# Nanobody mutants against a C-deglycosylation enzyme beta subunit

The target is the beta subunit of a C-deglycosylation enzyme from Pseudomonadota, possibly a single domain of it. The site consists mostly of loops, rich in aromatic side chains and proline, beside a short stretch of strand. The binder is a 116-residue nanobody.

Target sequence: MMDNKMIVEGSLQSVDGGFSFLGRLPYYRGLGLSMIEDIQVTVDGELQPREAVRFSVRGKTYTLDEMETVYDNRWNFGEKAQIIVLNGGLSAGNHTITFAVRNRVSYLPFVPTTKDTKELALAA

Starting binder sequence: QLQLVESGGGLVQAGGSMRLSCAASGSHDFTVMGWHRQAPGKQRELVAAIFLEQIYYDDSVKGRFTISRDNTKNTVYLQMNSLKVEDTAVYYCAVIELDDEDEPYWGQGTQVTVSS

Predicted complex (target, then binder):
């Protein structure tokens, strides 16, 4: 099962205004960015606001709303995207991160979701 | 290459049961697998689907149909109980990629006929 490999171990880091980690898509065909319905990040049991999440791949960074109309970029299989959460930051130490990608498939009446949960350390 | 091998189907009396199966060679767990059906003169509609731990049922079949997936055989099953005449249709196995730029992969379809 590739869904338990979505979060890159050791990738939790502080960024200006928040934190980030690296994520892989476990779907071998990859996914066009406009096909991402939602990215949900839960930290220590607390779901982060949608508007705080940023997605960055190959030097381009998007809000989740911006991604809905991005038809010319993709998240490729195995490619590490930076998932940024602008929540003010996390304390040093261990955190439990749940990372869920909700896929937009226009001919389905439900939202297929892949997720991974890991404990990650944030260095002081 | 993805190949779908469907089995099951046929004639059954109302109130009866039937099991459909579909083996998908060449796919992996990160696809939606499921069953669509098409009654004469109607559009093809999704009946049930499974993706990892997520299961979807159309409202018309909830409580009567059960979808399951054999993790070791990449095979999806549809157990249909308490069948009604309105369940009569051609049932198609489908493998649905998460990137909808591609069409679903369809089986050849199997007729299910529920007689009163």
């Amino acid at each position: 099962m590739m869904d338990n490999k979505m979060i890159v171990e050791g990738s939790l880091q502080s960024v200006d205004g928040g934190f980030s980690f690296l994520g892989r898509l476990p779907y071998y065909r990859g996914l066009g960015l406009s096909m991402i319905e939602d990215i949900q990040v839960t930290v220590d049991g607390e779901l982060q606001p949608r508007e705080a999440v940023r997605f960055s791949v190959r030097g381009k960074t998007y809000t989740l709303d911006e991604m809905e109309t991005v038809y010319d970029n993709r998240w490729n299989f195995g490619e590490k995207a930076q998932i940024i959460v602008l929540n003010g930051g996390l304390s040093a130490g261990n955190h439990t991160i749940t990372f869920a990608v909700r896929n937009r498939v226009s001919y389905l009446p439900f939202v297929p979701t892949t997720k991974d949960t890991k404990e990650l350390a944030l260095a002081a | 290459q993805l190949q779908l091998v469907e089995s099951g189907g046929g004639l059954v009396q109302a109130g009866g049961s039937m099991r459909l199966s579909c083996a998908a060679s060449g796919s992996h767990d990160f696809t939606v697998m499921g069953w669509h059906r098409q009654a004469p003169g109607k559009q093809r509609e999704l009946v049930a689907a499974i993706f990892l731990e997520q299961i979807y049922y159309d409202d018309s079949v909830k409580g009567r149909f059960t979808i399951s997936r054999d993790n070791t055989k990449n095979t999806v099953y549809l157990q249909m109980n308490s069948l009604k005449v309105e369940d009569t249709a051609v049932y198609y196995c489908a493998v649905i990629e998460l990137d909808d730029e591609d069409e679903p992969y369809w089986g050849q379809g199997t007729q299910v006929t529920v007689s009163s």

Numbering runs sequentially along each chain and follows no antibody scheme. Nothing here is measured in a lab: both the structures and the effects of mutations are computed predictions.

## The edges of the site

Y56V with E97Q is expected to weaken binding greatly. In the starting design, Tyr56 of CDR2 lies against target Pro109 and Phe110, while Glu97 of CDR3 only grazes target Arg29. The mutant has no reliable placement on the target. Valine probably cannot cover the two rings as tyrosine does, and glutamine gives up a negative charge near an arginine, but the two effects cannot be separated.

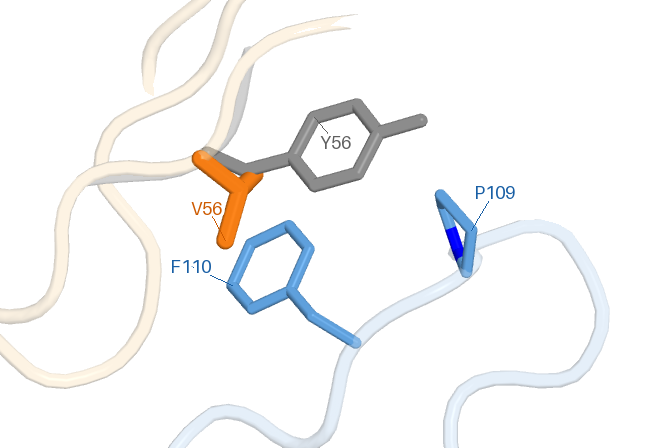
Y56V overlaid on the earlier pose, with the old side chain in gray, the new one in orange and target Pro109 and Phe110 in blue. Throughout, dashed lines are the polar contacts of just the one model drawn; a bond that most other predictions lack is treated as absent in the text.

The T31D mutant should bind the target far less avidly than the starting design. Thr31 of CDR1 has no lasting contact with the target, so lost contacts do not explain the result or the mutant's uncertain pose. The added charge may disturb the loop.

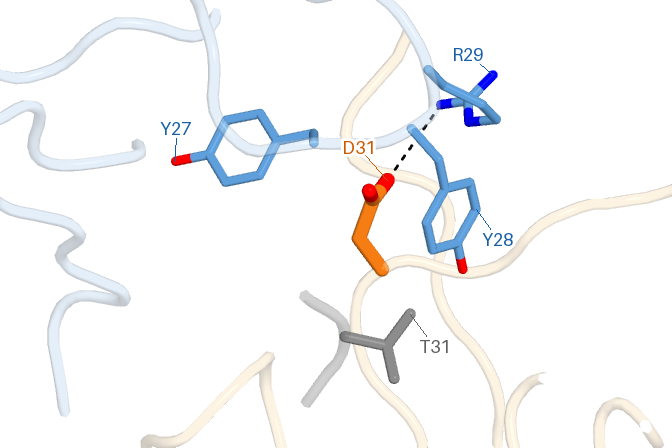
T31D with target Tyr27, Tyr28 and Arg29.

## The target's hydrophobic loop

In this binder, I96M with P104W is predicted to reduce binding. Both positions lie in CDR3, where Ile96 touches target Tyr107 and Leu108, and Pro104 rests on the same tyrosine. No dependable pose emerges for the mutant. A flexible methionine and a bulky tryptophan may fit this surface less neatly than the compact originals, though either could be responsible.

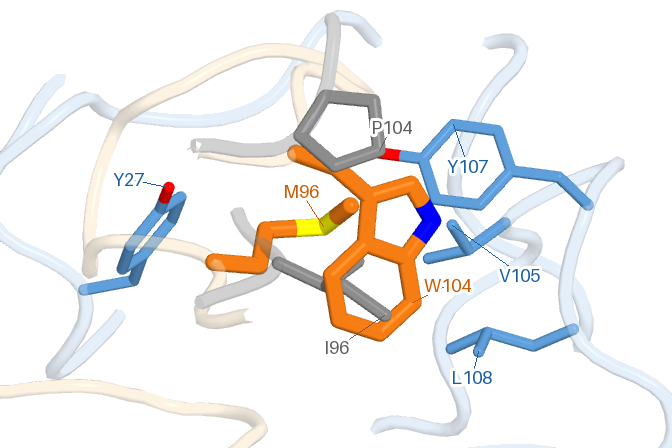
I96M and P104W overlaid on the earlier pose, with target Tyr27, Val105, Tyr107 and Leu108.

The modelled complex with the A49W mutant is much less tight than that of the starting design. Ala49 of CDR2 sits against target Phe110, and with tryptophan the binder has no clear position. A methyl group already reaches the target here, so there is probably no room for an indole.

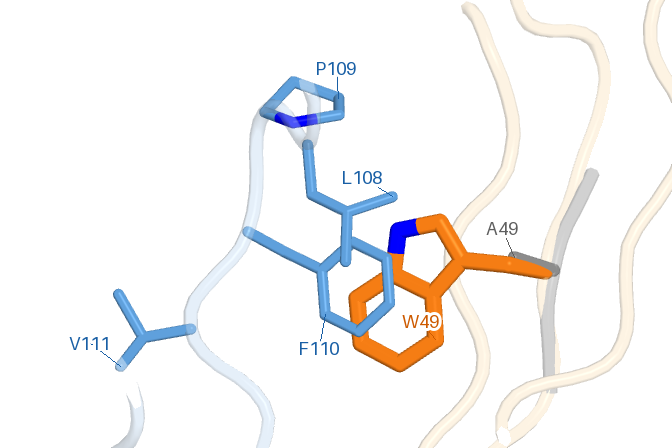
A49W overlaid on the earlier pose, with target Leu108, Pro109, Phe110 and Val111.

## CDR3 and its CDR1 neighbours

With E97R, the binder is predicted to hold the target far less firmly. Binder Glu97 lies just within reach of target Arg29, and the mutant cannot be placed with confidence. Reversing the charge plausibly turns a loose attraction into repulsion.

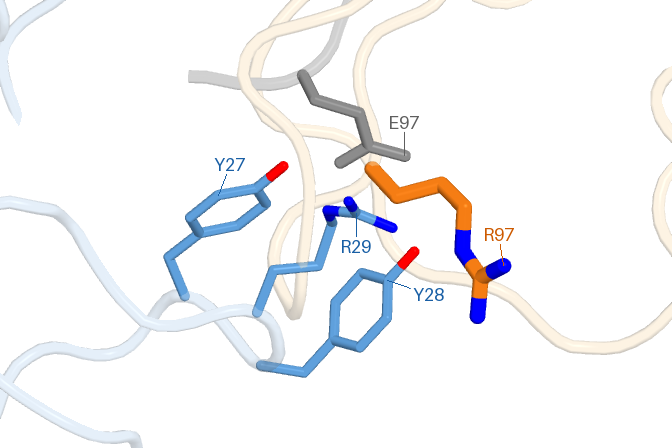
E97R overlaid on the earlier pose, with target Tyr27, Tyr28 and Arg29.

Once P104E is introduced, the nanobody is expected to become a much weaker binder. The ring of binder Pro104 meets target Tyr107, whereas the glutamate mutant has no settled pose. Both replacements tried here remove proline's backbone restraint, which may help shape CDR3, and this one also puts a charge at a nonpolar contact.

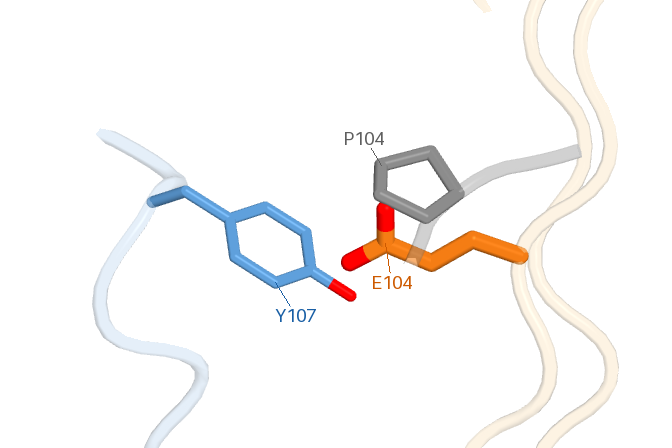
P104E overlaid on the earlier pose, with target Tyr107.

L98Y is expected to weaken binding sharply. Binder Leu98 nestles among target Tyr27, Asn103 and Pro112, where separate stretches of the chain meet. The mutant's placement is uncertain, and a longer, rigid ring probably overfills this junction.

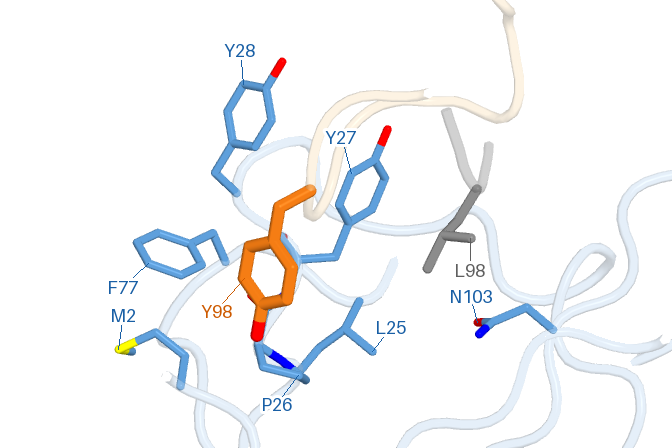
L98Y overlaid on the earlier pose, with target Met2, Leu25, Pro26, Tyr27, Tyr28, Phe77 and Asn103.

The mutant carrying F30I and D99K should bind far less avidly than the starting design. Phe30 of CDR1 spans target Met2, Pro26, Tyr27 and Thr114, and Asp99 of CDR3 forms a salt bridge with target Arg74. No trustworthy pose shows the new contacts. Lysine cannot keep that bridge, and isoleucine changes the shape of a broad contact, so either may contribute.

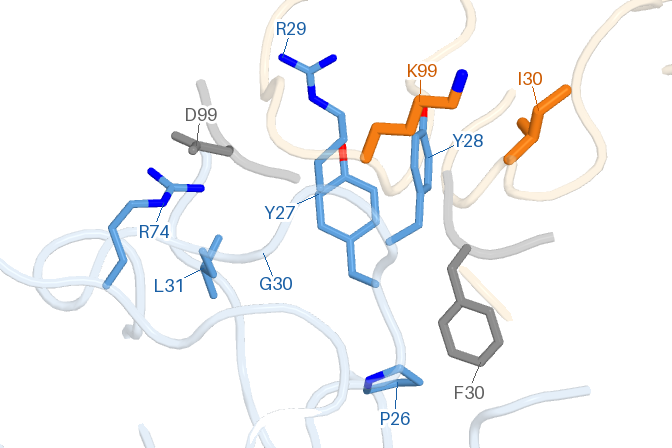
F30I and D99K overlaid on the earlier pose, with target Pro26 through Leu31 and Arg74.

In this binder, V32Y with D99Q greatly reduces predicted binding. Val32 of CDR1 touches target Pro112, and tyrosine may crowd it, while glutamine at binder position 99 lacks the charge to pair with target Arg74. Both explanations are tentative, since the mutations come together and leave the complex poorly defined.

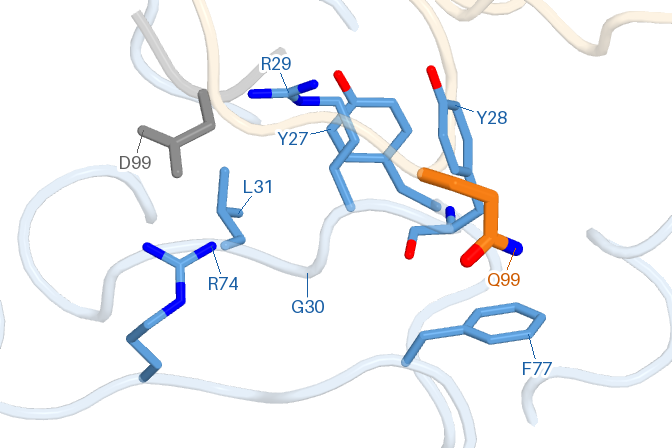
D99Q overlaid on the earlier pose, with target Tyr27 through Leu31, Arg74 and Phe77.

## The aromatic contacts around target Thr114

The complex with the F51Y mutant is predicted to be far tighter than that of the starting design. Phe51 of CDR2 lies along target Pro112, Thr113 and Thr114. Tyrosine keeps the packing against the first two and adds hydrogen bonds to target Tyr27 and Thr114. The hydroxyl probably finds polar partners without disturbing the fit of the ring. This mutant becomes the best design so far, and F51Y is carried forward.

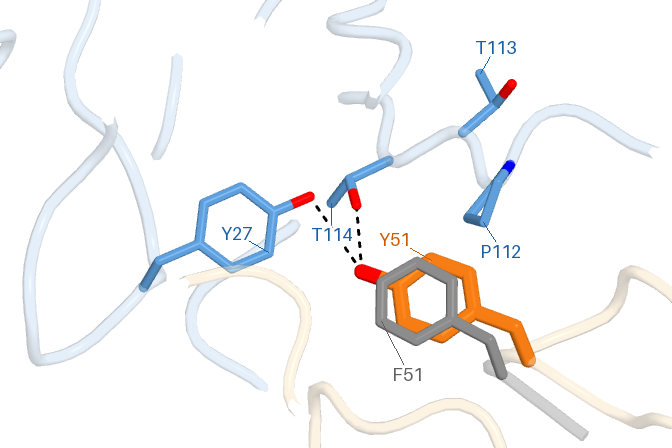
F51Y with target Tyr27, Pro112, Thr113 and Thr114.

With F30Y added, the binder is expected to hold the target much less firmly. Binder Phe30 contacts target Met2, Asp3, Pro26, Tyr27 and Thr114. Tyr30 keeps Pro26 and Tyr27 and picks up Tyr28, but loses the rest. Elsewhere, binder Glu97 settles against target Arg29, and binder Glu53 comes close to the like-charged target Asp3. The hydroxyl seems to force a poorer arrangement in this background, and the mutation is not kept.

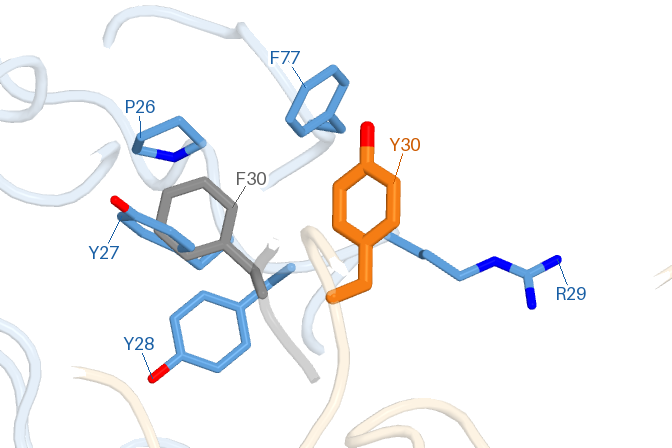
F30Y, with the earlier binder overlaid on the new pose beside target Pro26, Tyr27, Tyr28, Arg29 and Phe77.

## The middle of CDR3

Once E101P is introduced, the nanobody is predicted to become a tighter binder. Binder Glu101 has no consistent partner, whereas Pro101 packs against target Met35 and Val105 and makes a backbone hydrogen bond to target Tyr107. Binder Val32 also gains contact with target Phe110, while binder Pro104 leaves Tyr107. Proline likely suits this nonpolar patch and may steady the loop. E101P joins F51Y in the best design so far.

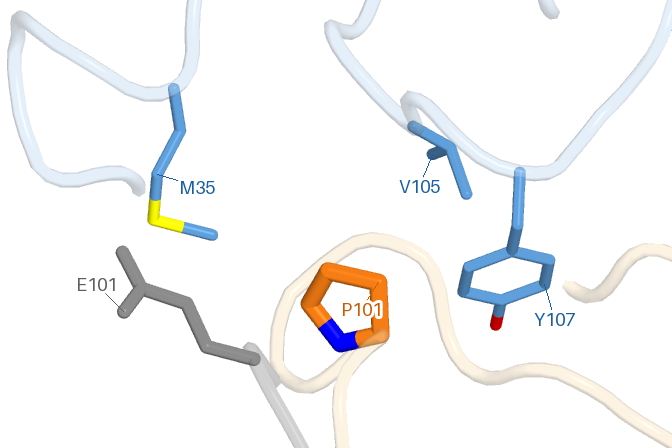
E101P with target Met35, Val105 and Tyr107.

I96T with L98V is expected to weaken binding severely. Binder Ile96 covers target Tyr107 and Leu108, and binder Leu98 reaches target Tyr27, Asn103 and Pro112. With both shortened, and one made polar, no convincing pose remains. Taken with L98Y, this suggests that the surface needs closely matched side chains, although neither mutation is tested alone.

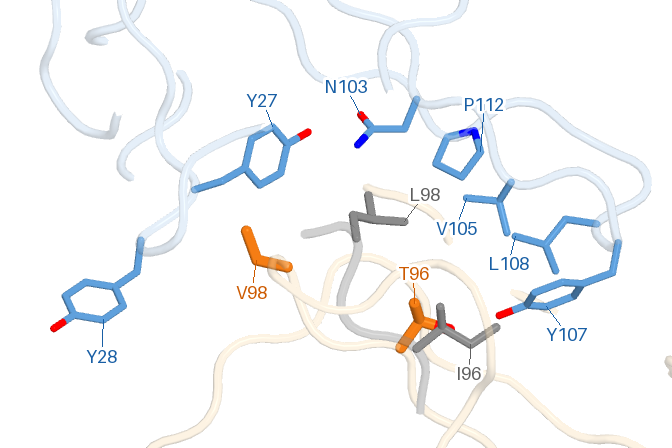
I96T and L98V overlaid on the earlier pose, with target Tyr27, Tyr28, Asn103, Val105, Tyr107, Leu108 and Pro112.

The mutant carrying Y51F and D99R should bind far less avidly than the best design so far. Binder Phe51 retains packing but gives up the hydrogen bonds to target Tyr27 and Thr114. By this stage binder Asp99 touches target Tyr27 and holds target Arg29 through a salt bridge and a hydrogen bond to its backbone. Arg99 still touches Arg29, but sets positive charge against positive. Binder Phe30 also loses target Met2 and Asp3, and binder Val32 loses target Phe110. The earlier F51Y result implicates the missing hydroxyl, and repulsion probably adds to the cost.

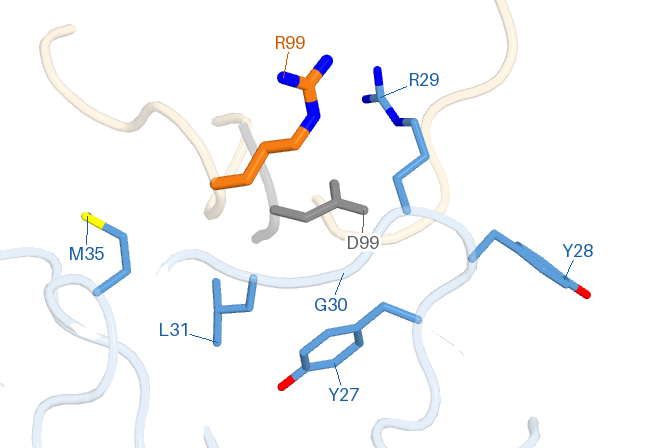
D99R with target Tyr27 through Leu31 and Met35.

## CDR1 and the target's N-terminus

In this binder, D29F with F30Y boosts predicted binding. Binder Asp29 only brushes target Met1, while Phe29 packs against it. Binder Tyr30 retains all the packing of Phe30 and adds hydrogen bonds to the backbone of target Met2 and Asp3 and to the Asp3 side chain. Binder Pro104 also returns to target Tyr107. Both mutations are carried forward.

F30Y alone fares badly in the earlier background, so its effect appears to depend on context. Phe29 may hold the target's N-terminus where the hydroxyl can reach it, but binder Pro101 is now present too, and no mutant isolates D29F.

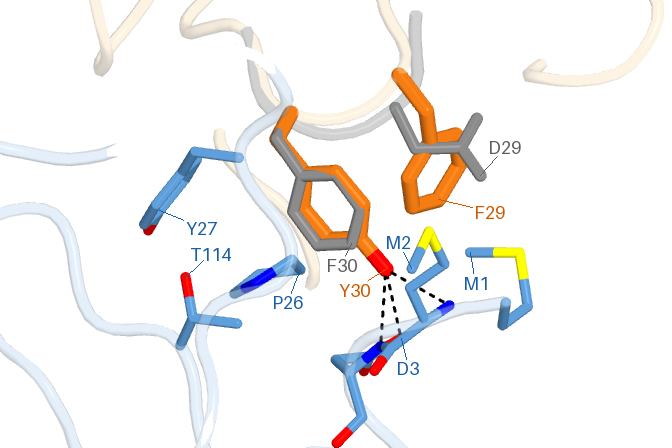
D29F and F30Y with target Met1, Met2, Asp3, Pro26, Tyr27 and Thr114.

The complex with the Y30L mutant is predicted to be about as tight as that of the best design so far. Binder Leu30 keeps only target Pro26 and Tyr27, losing the hydrogen bonds and the packing against target Met2, Asp3 and Thr114. Binder Pro104 again parts from target Tyr107. These contacts therefore seem dispensable here, which hints that Phe29 matters more than the hydroxyl of Tyr30. With no gain, Tyr30 stays.

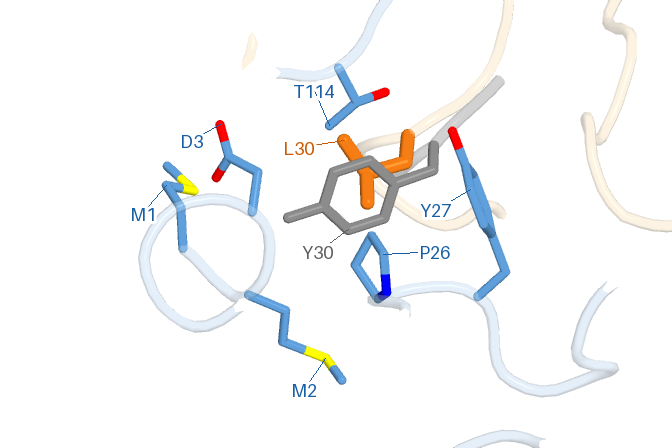
Y30L with target Met1, Met2, Asp3, Pro26, Tyr27 and Thr114.

## The whole interface

The best design overall carries D29F, F30Y, F51Y and E101P. It is predicted to bind far better than the starting design, with a confidently modelled interface.

Final binder sequence: QLQLVESGGGLVQAGGSMRLSCAASGSHFYTVMGWHRQAPGKQRELVAAIYLEQIYYDDSVKGRFTISRDNTKNTVYLQMNSLKVEDTAVYYCAVIELDDPDEPYWGQGTQVTVSS

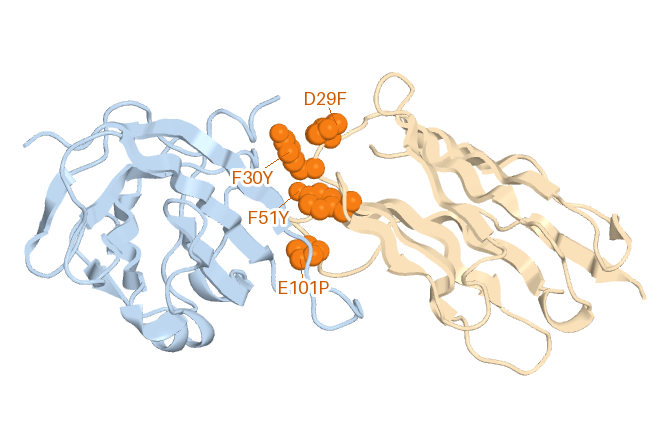
The final complex, with the target in pale blue, the binder in pale orange and side chains that differ from the start as orange spheres.

The predictions favor a closely fitted nonpolar surface with a few well-placed polar groups. The clearest single preferences are binder Tyr51, which keeps its hydrogen bond to target Thr114 in the final complex, and binder Pro101 against target Met35 and Val105. In CDR1, they favor Phe29 on target Met1, accompanied by either tyrosine or leucine at position 30.

Along the target stretch from Tyr107 to Pro112, they favor keeping the binder's small Ala49, aliphatic Leu98 and rigid Pro104. Binder Val32, Tyr56 and Ile96 also appear worth keeping, though that evidence comes from double mutants. Binder positions 97 and 99 are best left acidic, since both end in salt bridges with target Arg29.

The changes to avoid, by these predictions, are positive charge facing that arginine, added negative charge at binder position 31 or 104, and bulky rings at binder position 49 or 98.